The target is a heavy-metal-associated domain-containing protein from Actinomycetota: MMKKVELVAEDISCNHCKMTIEKGISNVDGVSSVTVDIDAKSVSIDLDDDGTSVDALIAEMDELGYPAKLVQSS

The starting antibody Fv, numbered sequentially along each chain: VH: QVQLVQSGAEVKKPGASVKVSCKASGYTDDDRMLHWVRQAPGQGLEWMGYITPIYGITSYHQNFKDRVTMTRDTSISTAYMELSRLRSDDTAVYYCARKTNATPIGFAMNIWGQGTTVTVSS VL: DIVMSQSPSSLSASVGDRVTITCKSSQSLLYAGGTSDVLAWYQQKPGKSPKLLIYWASLRLSGVPDRFSGSGSGTDFTLTISSLQPEDFATYYCQQSLDPWTFGQGTKLEIK

A model of the two together, with the target as the first chain:
């Protein structure tokens, strides 16, 4: 079962930010894909496992240096 | 398996400084917070601050910010905590700690160094 | 700083007993407007580094025996050991992670 999570992080500004976030978030158990849109300052995440929560993903973003907020999940 | 190996015990006089090292061994490829936590004899755990090892971002607890400096050397995967103007109540075991990057445990710390005993006596 | 108050400060118990340790925070530990509390429990034996047991208030770290459970939300949290084993005699700390990180003062669990 796939769950889609969309976060916004105002500090996203460049390709280095994108690469850092995509590498860090892809390592989280249950994440099947992550894509950063630099212009929208958004992070789109596909989850394989409902065991990983939105709060856990936001905590990972905060630790990477990119505080984030939930936009939507589906 | 990631391990944190700290430098050996130190004995210092009041007014001196101490610099404790924390070397990561095993696979590490991220910029996760490396925390420093101390424990005085018979006392509880006291958080001092963190450094991110790649970009060097620091956050210090207000009680230590005037005396602590956290640094790192990325070429040898080692972080440092230096505490200056030592007092006898700085006698403690100093730990470095972090989490594994594959575990979504929030801000908890599941990897701890073995601890470094610092004794400050006149 | 968020103050973490543990009780009791110490207790004596026998192997096989059910033990509860409480932790109260001076402020809500609810993370980022979500549903999860940033509360962890650690075990520490003399001369050893702390060992993480529970994170997000109630989730057990892989490899931690299922006799350990965490519960609670907001400001009131509990660690329960359902059937005490000889290796469980240690000091237990709760810890919150809403910067700055703070620990409870510890609860020493001794053999009766």
């Amino acid at each position: 079962m796939m769950k889609k999570v969309e976060l916004v992080a105002e500090d996203i500004s460049c390709n280095h930010c994108k690469m850092t976030i995509e590498k860090g978030i892809s390592n989280v158990d249950g994440v099947s894909s992550v894509t950063v849109d630099i212009d929208a300052k958004s992070v789109s995440i596909d989850l394989d496992d409902d065991g990983t929560s939105v709060d856990a993903l936001i905590a990972e973003m905060d630790e990477l240096g990119y505080p984030a907020k939930l936009v939507q999940s589906s | 398996q990631v391990q944190l190996v700290q430098s050996g015990a130190e004995v210092k006089k009041p007014g001196a400084s101490v610099k404790v090292s924390c070397k990561a061994s095993g696979y590490t490829d991220d910029d996760r917070m490396l925390h420093w936590v101390r424990q005085a004899p018979g006392q509880g755990l006291e958080w001092m601050g963190y450094i991110t090892p790649i970009y060097g971002i620091t956050s210090y607890h207000q009680n230590f910010k005037d005396r602590v400096t956290m640094t790192r050397d990325t070429s040898i995967s080692t972080a440092y905590m230096e505490l200056s103007r030592l007092r006898s109540d700085d006698t403690a075991v100093y730990y470095c700690a972090r989490k594994t990057n594959a575990t979504p445990i929030g801000f908890a710390m599941n990897i701890w160094g073995q601890g470094t005993t610092v004794t400050v006596s006149s | 700083d968020i103050v973490m108050s543990q009780s009791p400060s110490s207790l004596s118990a026998s192997v096989g007993d059910r033990v509860t340790i409480t932790c109260k925070s001076s402020q809500s530990l609810l993370y980022a407007g979500g549903t999860s509390d940033v509360l962890a429990w650690y075990q520490q034996k003399p001369g050893k580094s702390p060992k993480l047991l529970i994170y997000w208030a109630s989730l057990r770290l892989s490899g931690v025996p299922d006799r350990f459970s965490g519960s609670g939300s907001g400001t009131d949290f509990t660690l329960t050991i359902s059937s005490l084993q000889p290796e469980d005699f240690a000091t237990y700390y709760c810890q919150q992670s809403l910067d700055p990180w703070t620990f409870g003062q510890g609860t020493k669990l001794e053999i009766k």

Every structure and binding outcome here is computed, and none is measured.

Q: Heavy-chain N101, in CDR-H3, only grazes target N27. Would N101D be a stronger or a weaker candidate?

A: Neither; it is predicted to be equivalent. Aspartate also just brushes N27, so the added charge probably has little to act on.

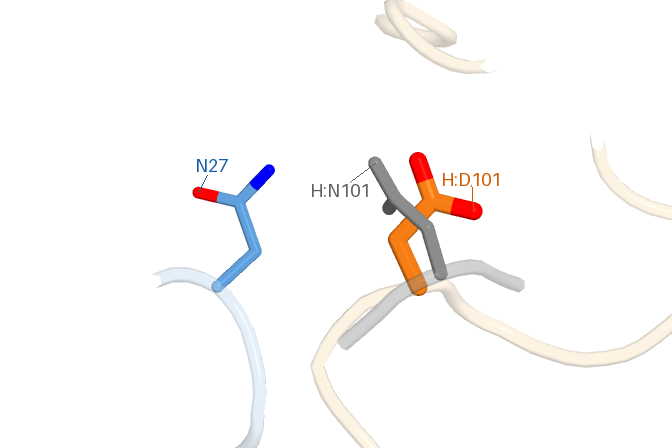
Heavy-chain N101D near target N27, with the old side chain gray, the new one orange and the target blue. Here and below, any dashes link polar atoms that lie close in one sampled model; the text follows the consensus of the predictions, so the two can differ.

Q: Heavy-chain T52, in CDR-H2, makes no consistent target contact. Is T52R an improvement over the starting design?

A: Yes, a predicted improvement, and it becomes the template for further substitutions. Arginine hydrogen-bonds to the backbone of target D62 and E63, so its reach may help. Heavy-chain K99 trades its E63 salt bridge for packing.

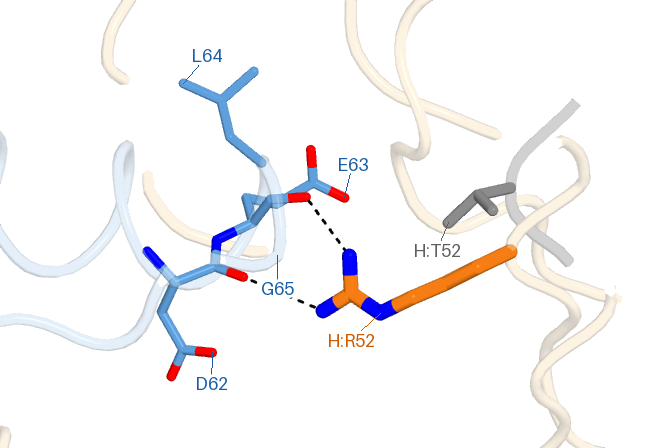
Heavy-chain T52R with target D62, E63, L64 and G65.

Q: Heavy-chain M33, in CDR-H1, makes a backbone hydrogen bond to target E63. Say we introduce M33Y. Gain, loss, or no real change?

A: No real change is predicted, so the template stands. Tyrosine keeps that bond, hydrogen-bonds to target D62 and lies against both acids. Extra contacts need not bring a benefit.

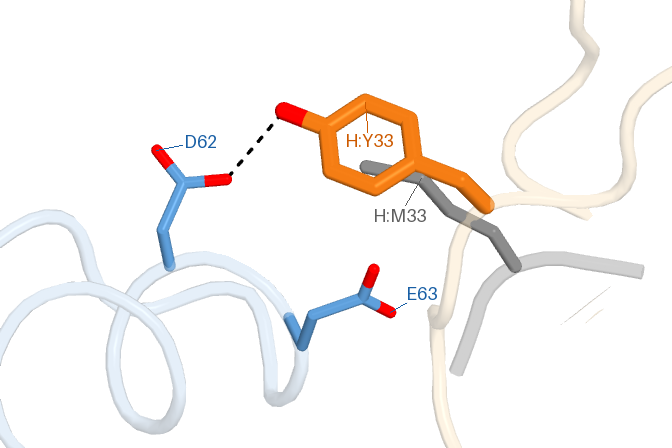
Heavy-chain M33Y with target D62 and E63.

Q: Heavy-chain R52 bonds to the backbone of target D62 and E63. Would R52L be stronger or weaker?

A: Neither, in the prediction, and arginine stays. Leucine loses those bonds and merely skims target E63 and L64. New contacts, including heavy-chain D31 against L64, may compensate.

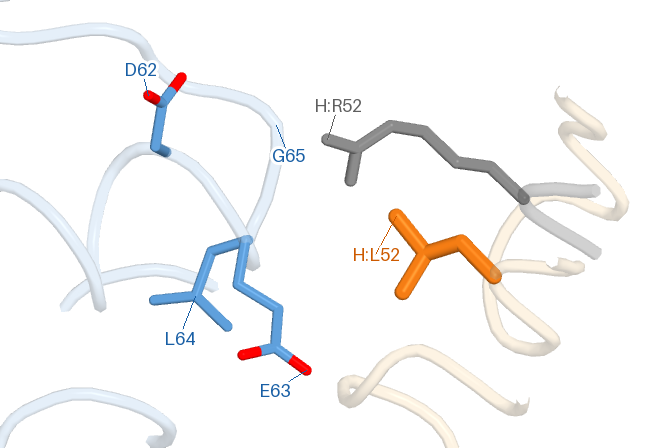
Heavy-chain R52L with target D62 through G65.

Q: Heavy-chain P104, in CDR-H3, rests against target V28, T52 and E60. Is P104Y an improvement?

A: No, it is predicted to be a large step backward. No reliable binding arrangement emerges, so we can only suspect that tyrosine is too bulky here.

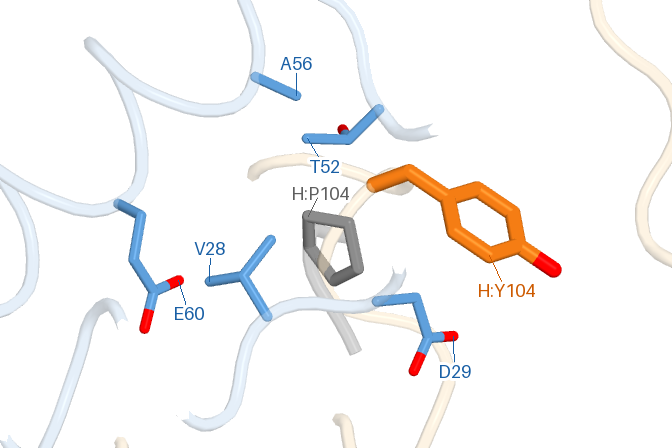
Heavy-chain P104Y with target V28, T52 and E60.

Q: Say we put M33R into the heavy chain, where methionine has its backbone bond to target E63. Gain, loss, or no real change?

A: A predicted gain, and M33R joins the template. Arginine keeps the bond and forms salt bridges with target D62 and E63, while heavy-chain R32 loses its bridge to E63. Since neutral tyrosine reaches the same acids without benefit, charge is the likely reason.

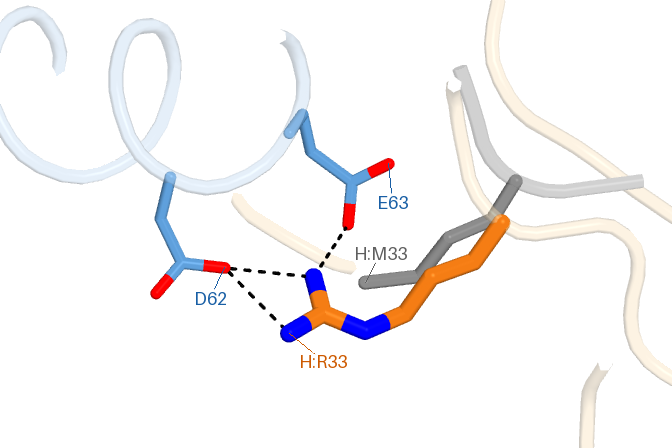
Heavy-chain M33R with target D62 and E63.

Q: Heavy-chain F107, in CDR-H3, lies against A59, D62 and E63 on a target helix. Would F107M be stronger or weaker?

A: Far weaker, the prediction suggests. The antibody cannot be placed with confidence, so its contacts are unknown. Flexible methionine may be a poor replacement for a broad, rigid ring.

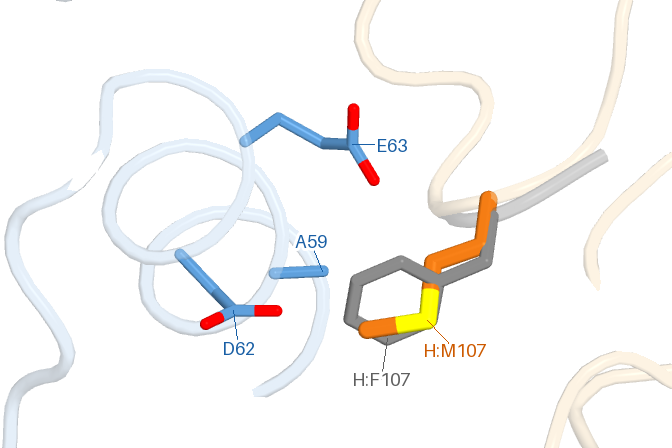
Heavy-chain F107M with target A59, D62 and E63.

Q: Is heavy-chain F107L, replacing that same ring over target A59, D62 and E63, an improvement?

A: No, a predicted step backward. Leucine keeps only the A59 contact, and heavy-chain R52 loses a salt bridge it makes to D62 in the template. Hydrophobicity alone seems insufficient without the ring's shape.

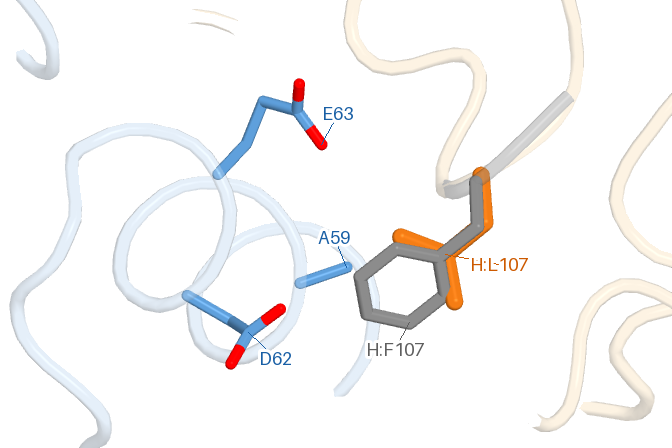
Heavy-chain F107L with target A59, D62 and E63.

Q: Heavy-chain R52 now has that salt bridge alongside its bonds to the target backbone. Say we make R52L in this template. Gain, loss, or no real change?

A: No real change is expected, and R52 remains. Leucine only grazes target E63, L64 and G65, but heavy-chain R33 picks up a bond to the D62 backbone, perhaps covering the loss.

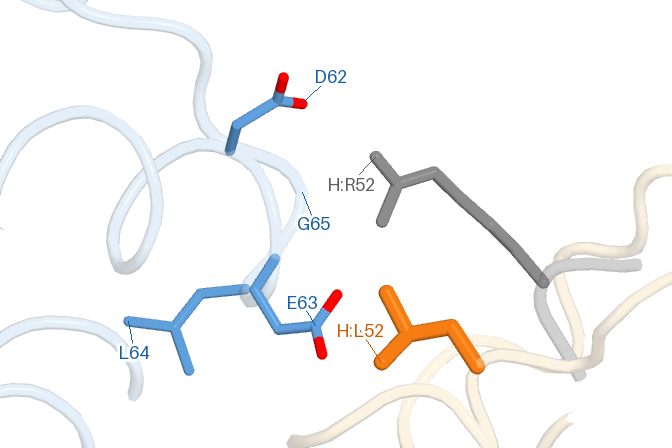
Heavy-chain R52L with target D62 through G65.

Q: Light-chain G34, in CDR-L1, makes only glancing contact with target D55. Would G34A be stronger or weaker?

A: Far weaker by prediction, with no dependable model of the complex. Glycine's slight contact does not explain this. The loop may need a backbone shape or tight clearance that alanine cannot provide.

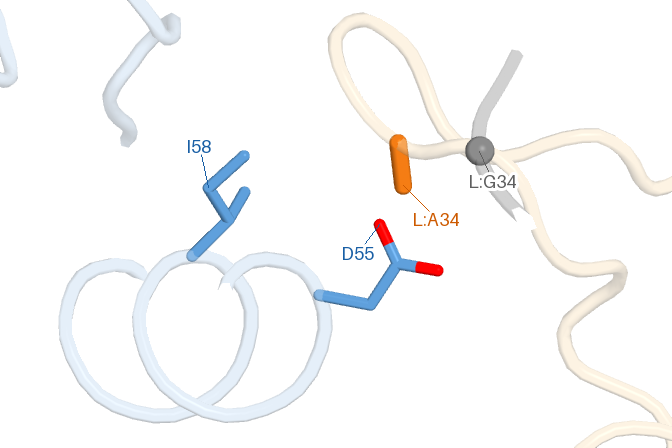
Light-chain G34A with target D55 and I58.

Q: Heavy-chain G106, in CDR-H3, brushes target A59 and E63. Is G106R an improvement over the template?

A: No, a large predicted setback, and no trustworthy placement is found. Positive charge might suit the nearby acids, but there is probably no room for arginine.

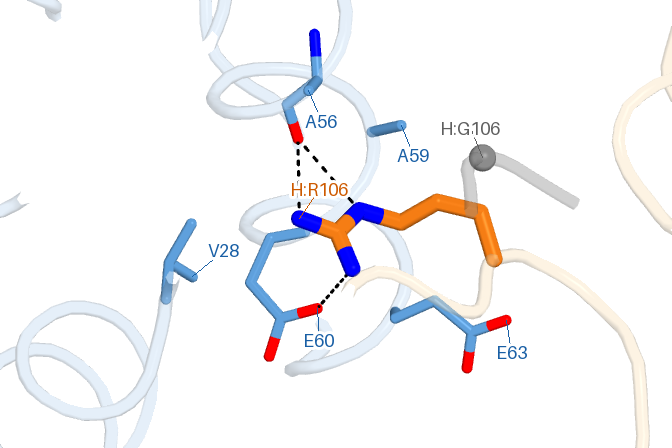
Heavy-chain G106R with target A59, E60 and E63.

Q: Heavy-chain R52 pairs with target D62 and bonds to the D62 and E63 backbone. Say we introduce R52Y. Gain, loss, or no real change?

A: A predicted loss. Tyrosine keeps the backbone bonds and leans on E63, but lacks the salt bridge. Leucine gives up that bridge without cost in this template, so the ring itself may fit awkwardly.

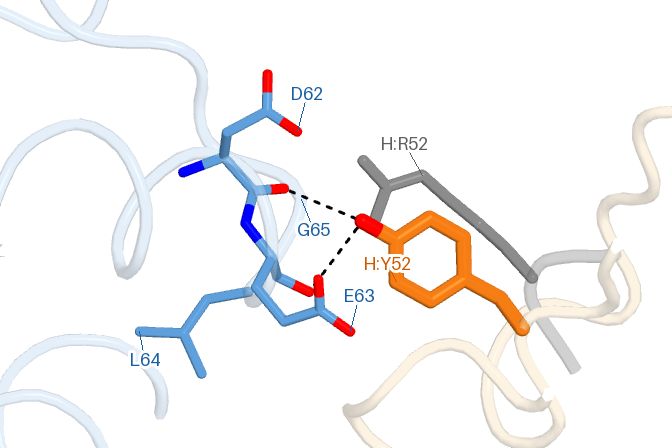
Heavy-chain R52Y with target D62 through G65.

Q: Light-chain T35, in CDR-L1, bonds through its backbone to target D55. Would T35F be stronger or weaker?

A: Neither; it is modelled as equivalent, and threonine stays. The backbone bond survives, which may be why the side chain matters little.

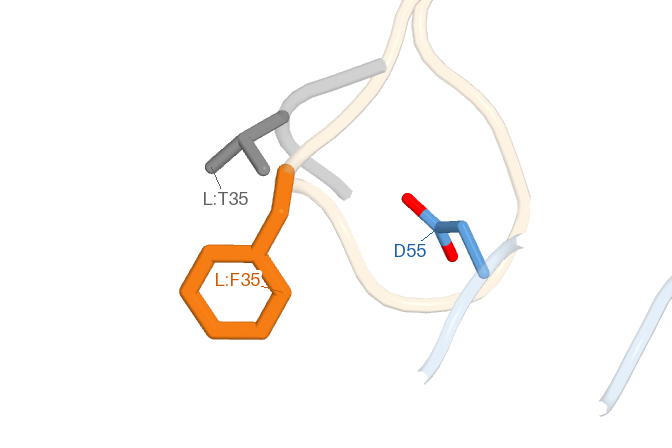
Light-chain T35F with target D55.

Q: Heavy-chain P104 sits against target V28 and T52 in this template. Is P104A an improvement?

A: No, it is predicted to be on par, so proline stays. Alanine only skims those residues and target A56 and E60. Set beside P104Y, this suggests that small size matters more than close packing.

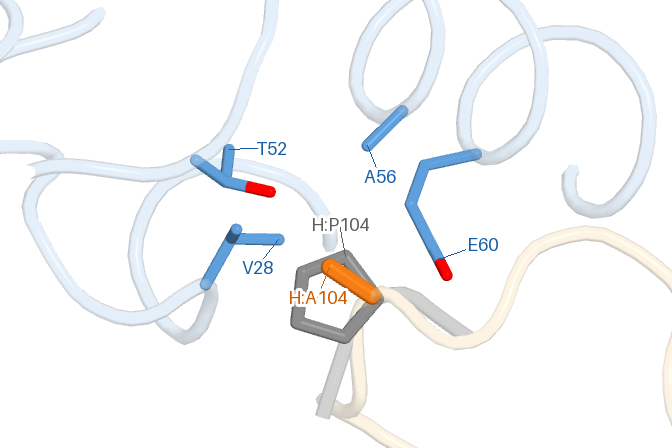
Heavy-chain P104A with target V28, T52, A56 and E60.

Q: Heavy-chain R32, in CDR-H1, forms a salt bridge with target E60 and rests against E63. Say we make R32Y. Gain, loss, or no real change?

A: A large predicted gain, and R32Y enters the template. Tyrosine hydrogen-bonds to E60 and packs against both E63 and target L64. It probably suits this mixed surface by keeping a polar link while covering a hydrophobic side chain.

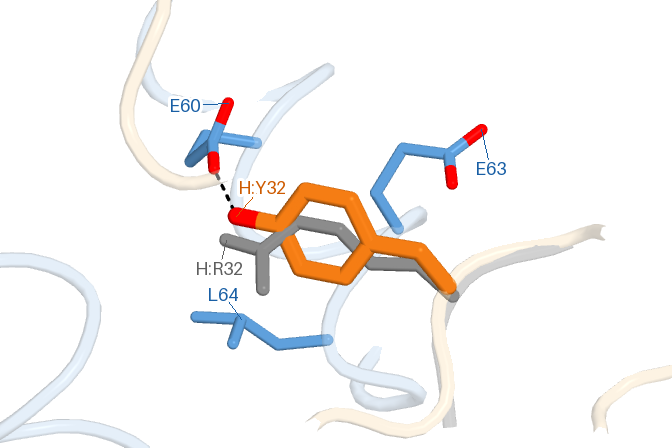
Heavy-chain R32Y with target E60, E63 and L64.

Q: With heavy-chain Y32 in place, heavy-chain R52 retains its salt bridge to target D62 and its bonds to the target backbone. Would R52L be stronger or weaker?

A: Far weaker, the prediction says. Leucine scarcely reaches target E63 and G65, and new contacts between heavy-chain Y55 and target Y66 do not make up for it. The contacts that accompany leucine in earlier templates are not gained here, which may explain why the same substitution now costs so much.

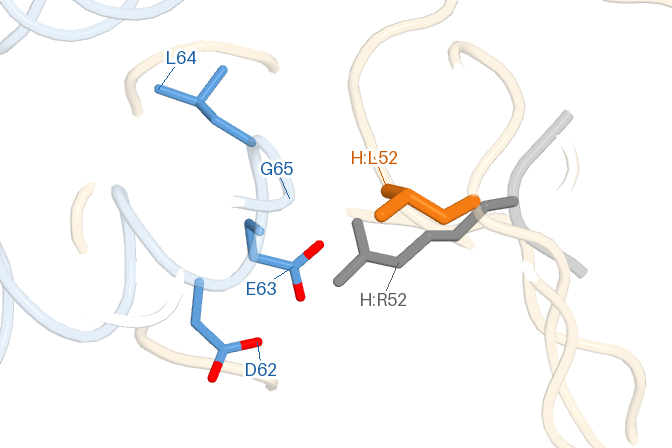
Heavy-chain R52L with target D62 through G65.

Q: Is heavy-chain R52Y, replacing the arginine that holds target D62 and E63, an improvement on this template?

A: No, a large predicted step backward. Tyrosine bonds to the D62 backbone and lies against target G65, but the salt bridge and the bond to the E63 backbone disappear. Heavy-chain R33 also loses its backbone bond to E63, suggesting that the ring disturbs a shared network.

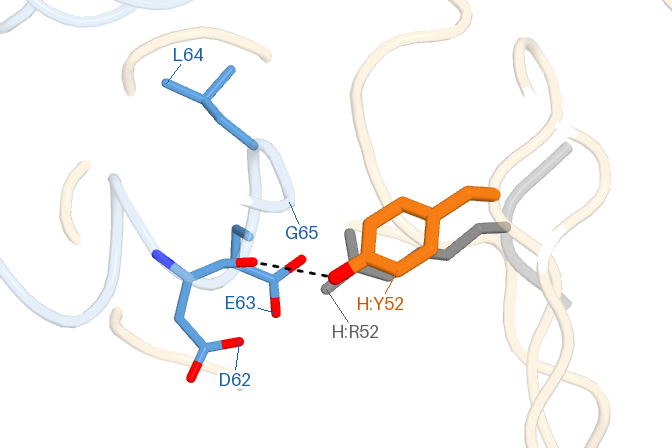
Heavy-chain R52Y with target D62 through G65.

The best candidate overall carries heavy-chain R32Y/M33R/T52R. It is predicted to bind far better than the start, and its interface is modelled with confidence.

Its sequence: VH: QVQLVQSGAEVKKPGASVKVSCKASGYTDDDYRLHWVRQAPGQGLEWMGYIRPIYGITSYHQNFKDRVTMTRDTSISTAYMELSRLRSDDTAVYYCARKTNATPIGFAMNIWGQGTTVTVSS VL: DIVMSQSPSSLSASVGDRVTITCKSSQSLLYAGGTSDVLAWYQQKPGKSPKLLIYWASLRLSGVPDRFSGSGSGTDFTLTISSLQPEDFATYYCQQSLDPWTFGQGTKLEIK

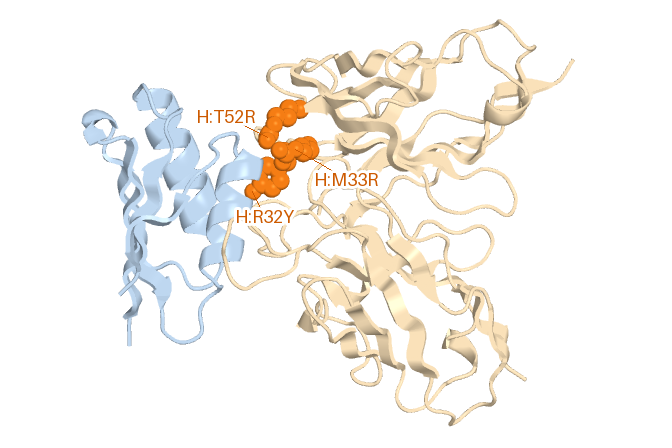
The final complex, with the target pale blue, the binder pale orange and heavy-chain R32Y/M33R/T52R as orange spheres.

What does this target want from a binder? The predictions favor close complementarity to its acidic helix, from D55 to L64. On the heavy chain, that means arginines at 33 and 52 for target D62 and E63, tyrosine at 32 spanning target E60, E63 and L64, and phenylalanine at 107 against the helix. Heavy-chain K99 pairs with target E60, while light-chain Y31, S36 and W56 cover the target's D55 to A59 stretch, though these four positions are untested.

The predictions disfavor enlarging light-chain G34 or heavy-chain G106, putting a bulky ring at heavy-chain 104, and replacing heavy-chain F107 with an aliphatic side chain. They also favor keeping heavy-chain R52 once Y32 is present, because a substitution tolerated in one template can be costly in the next.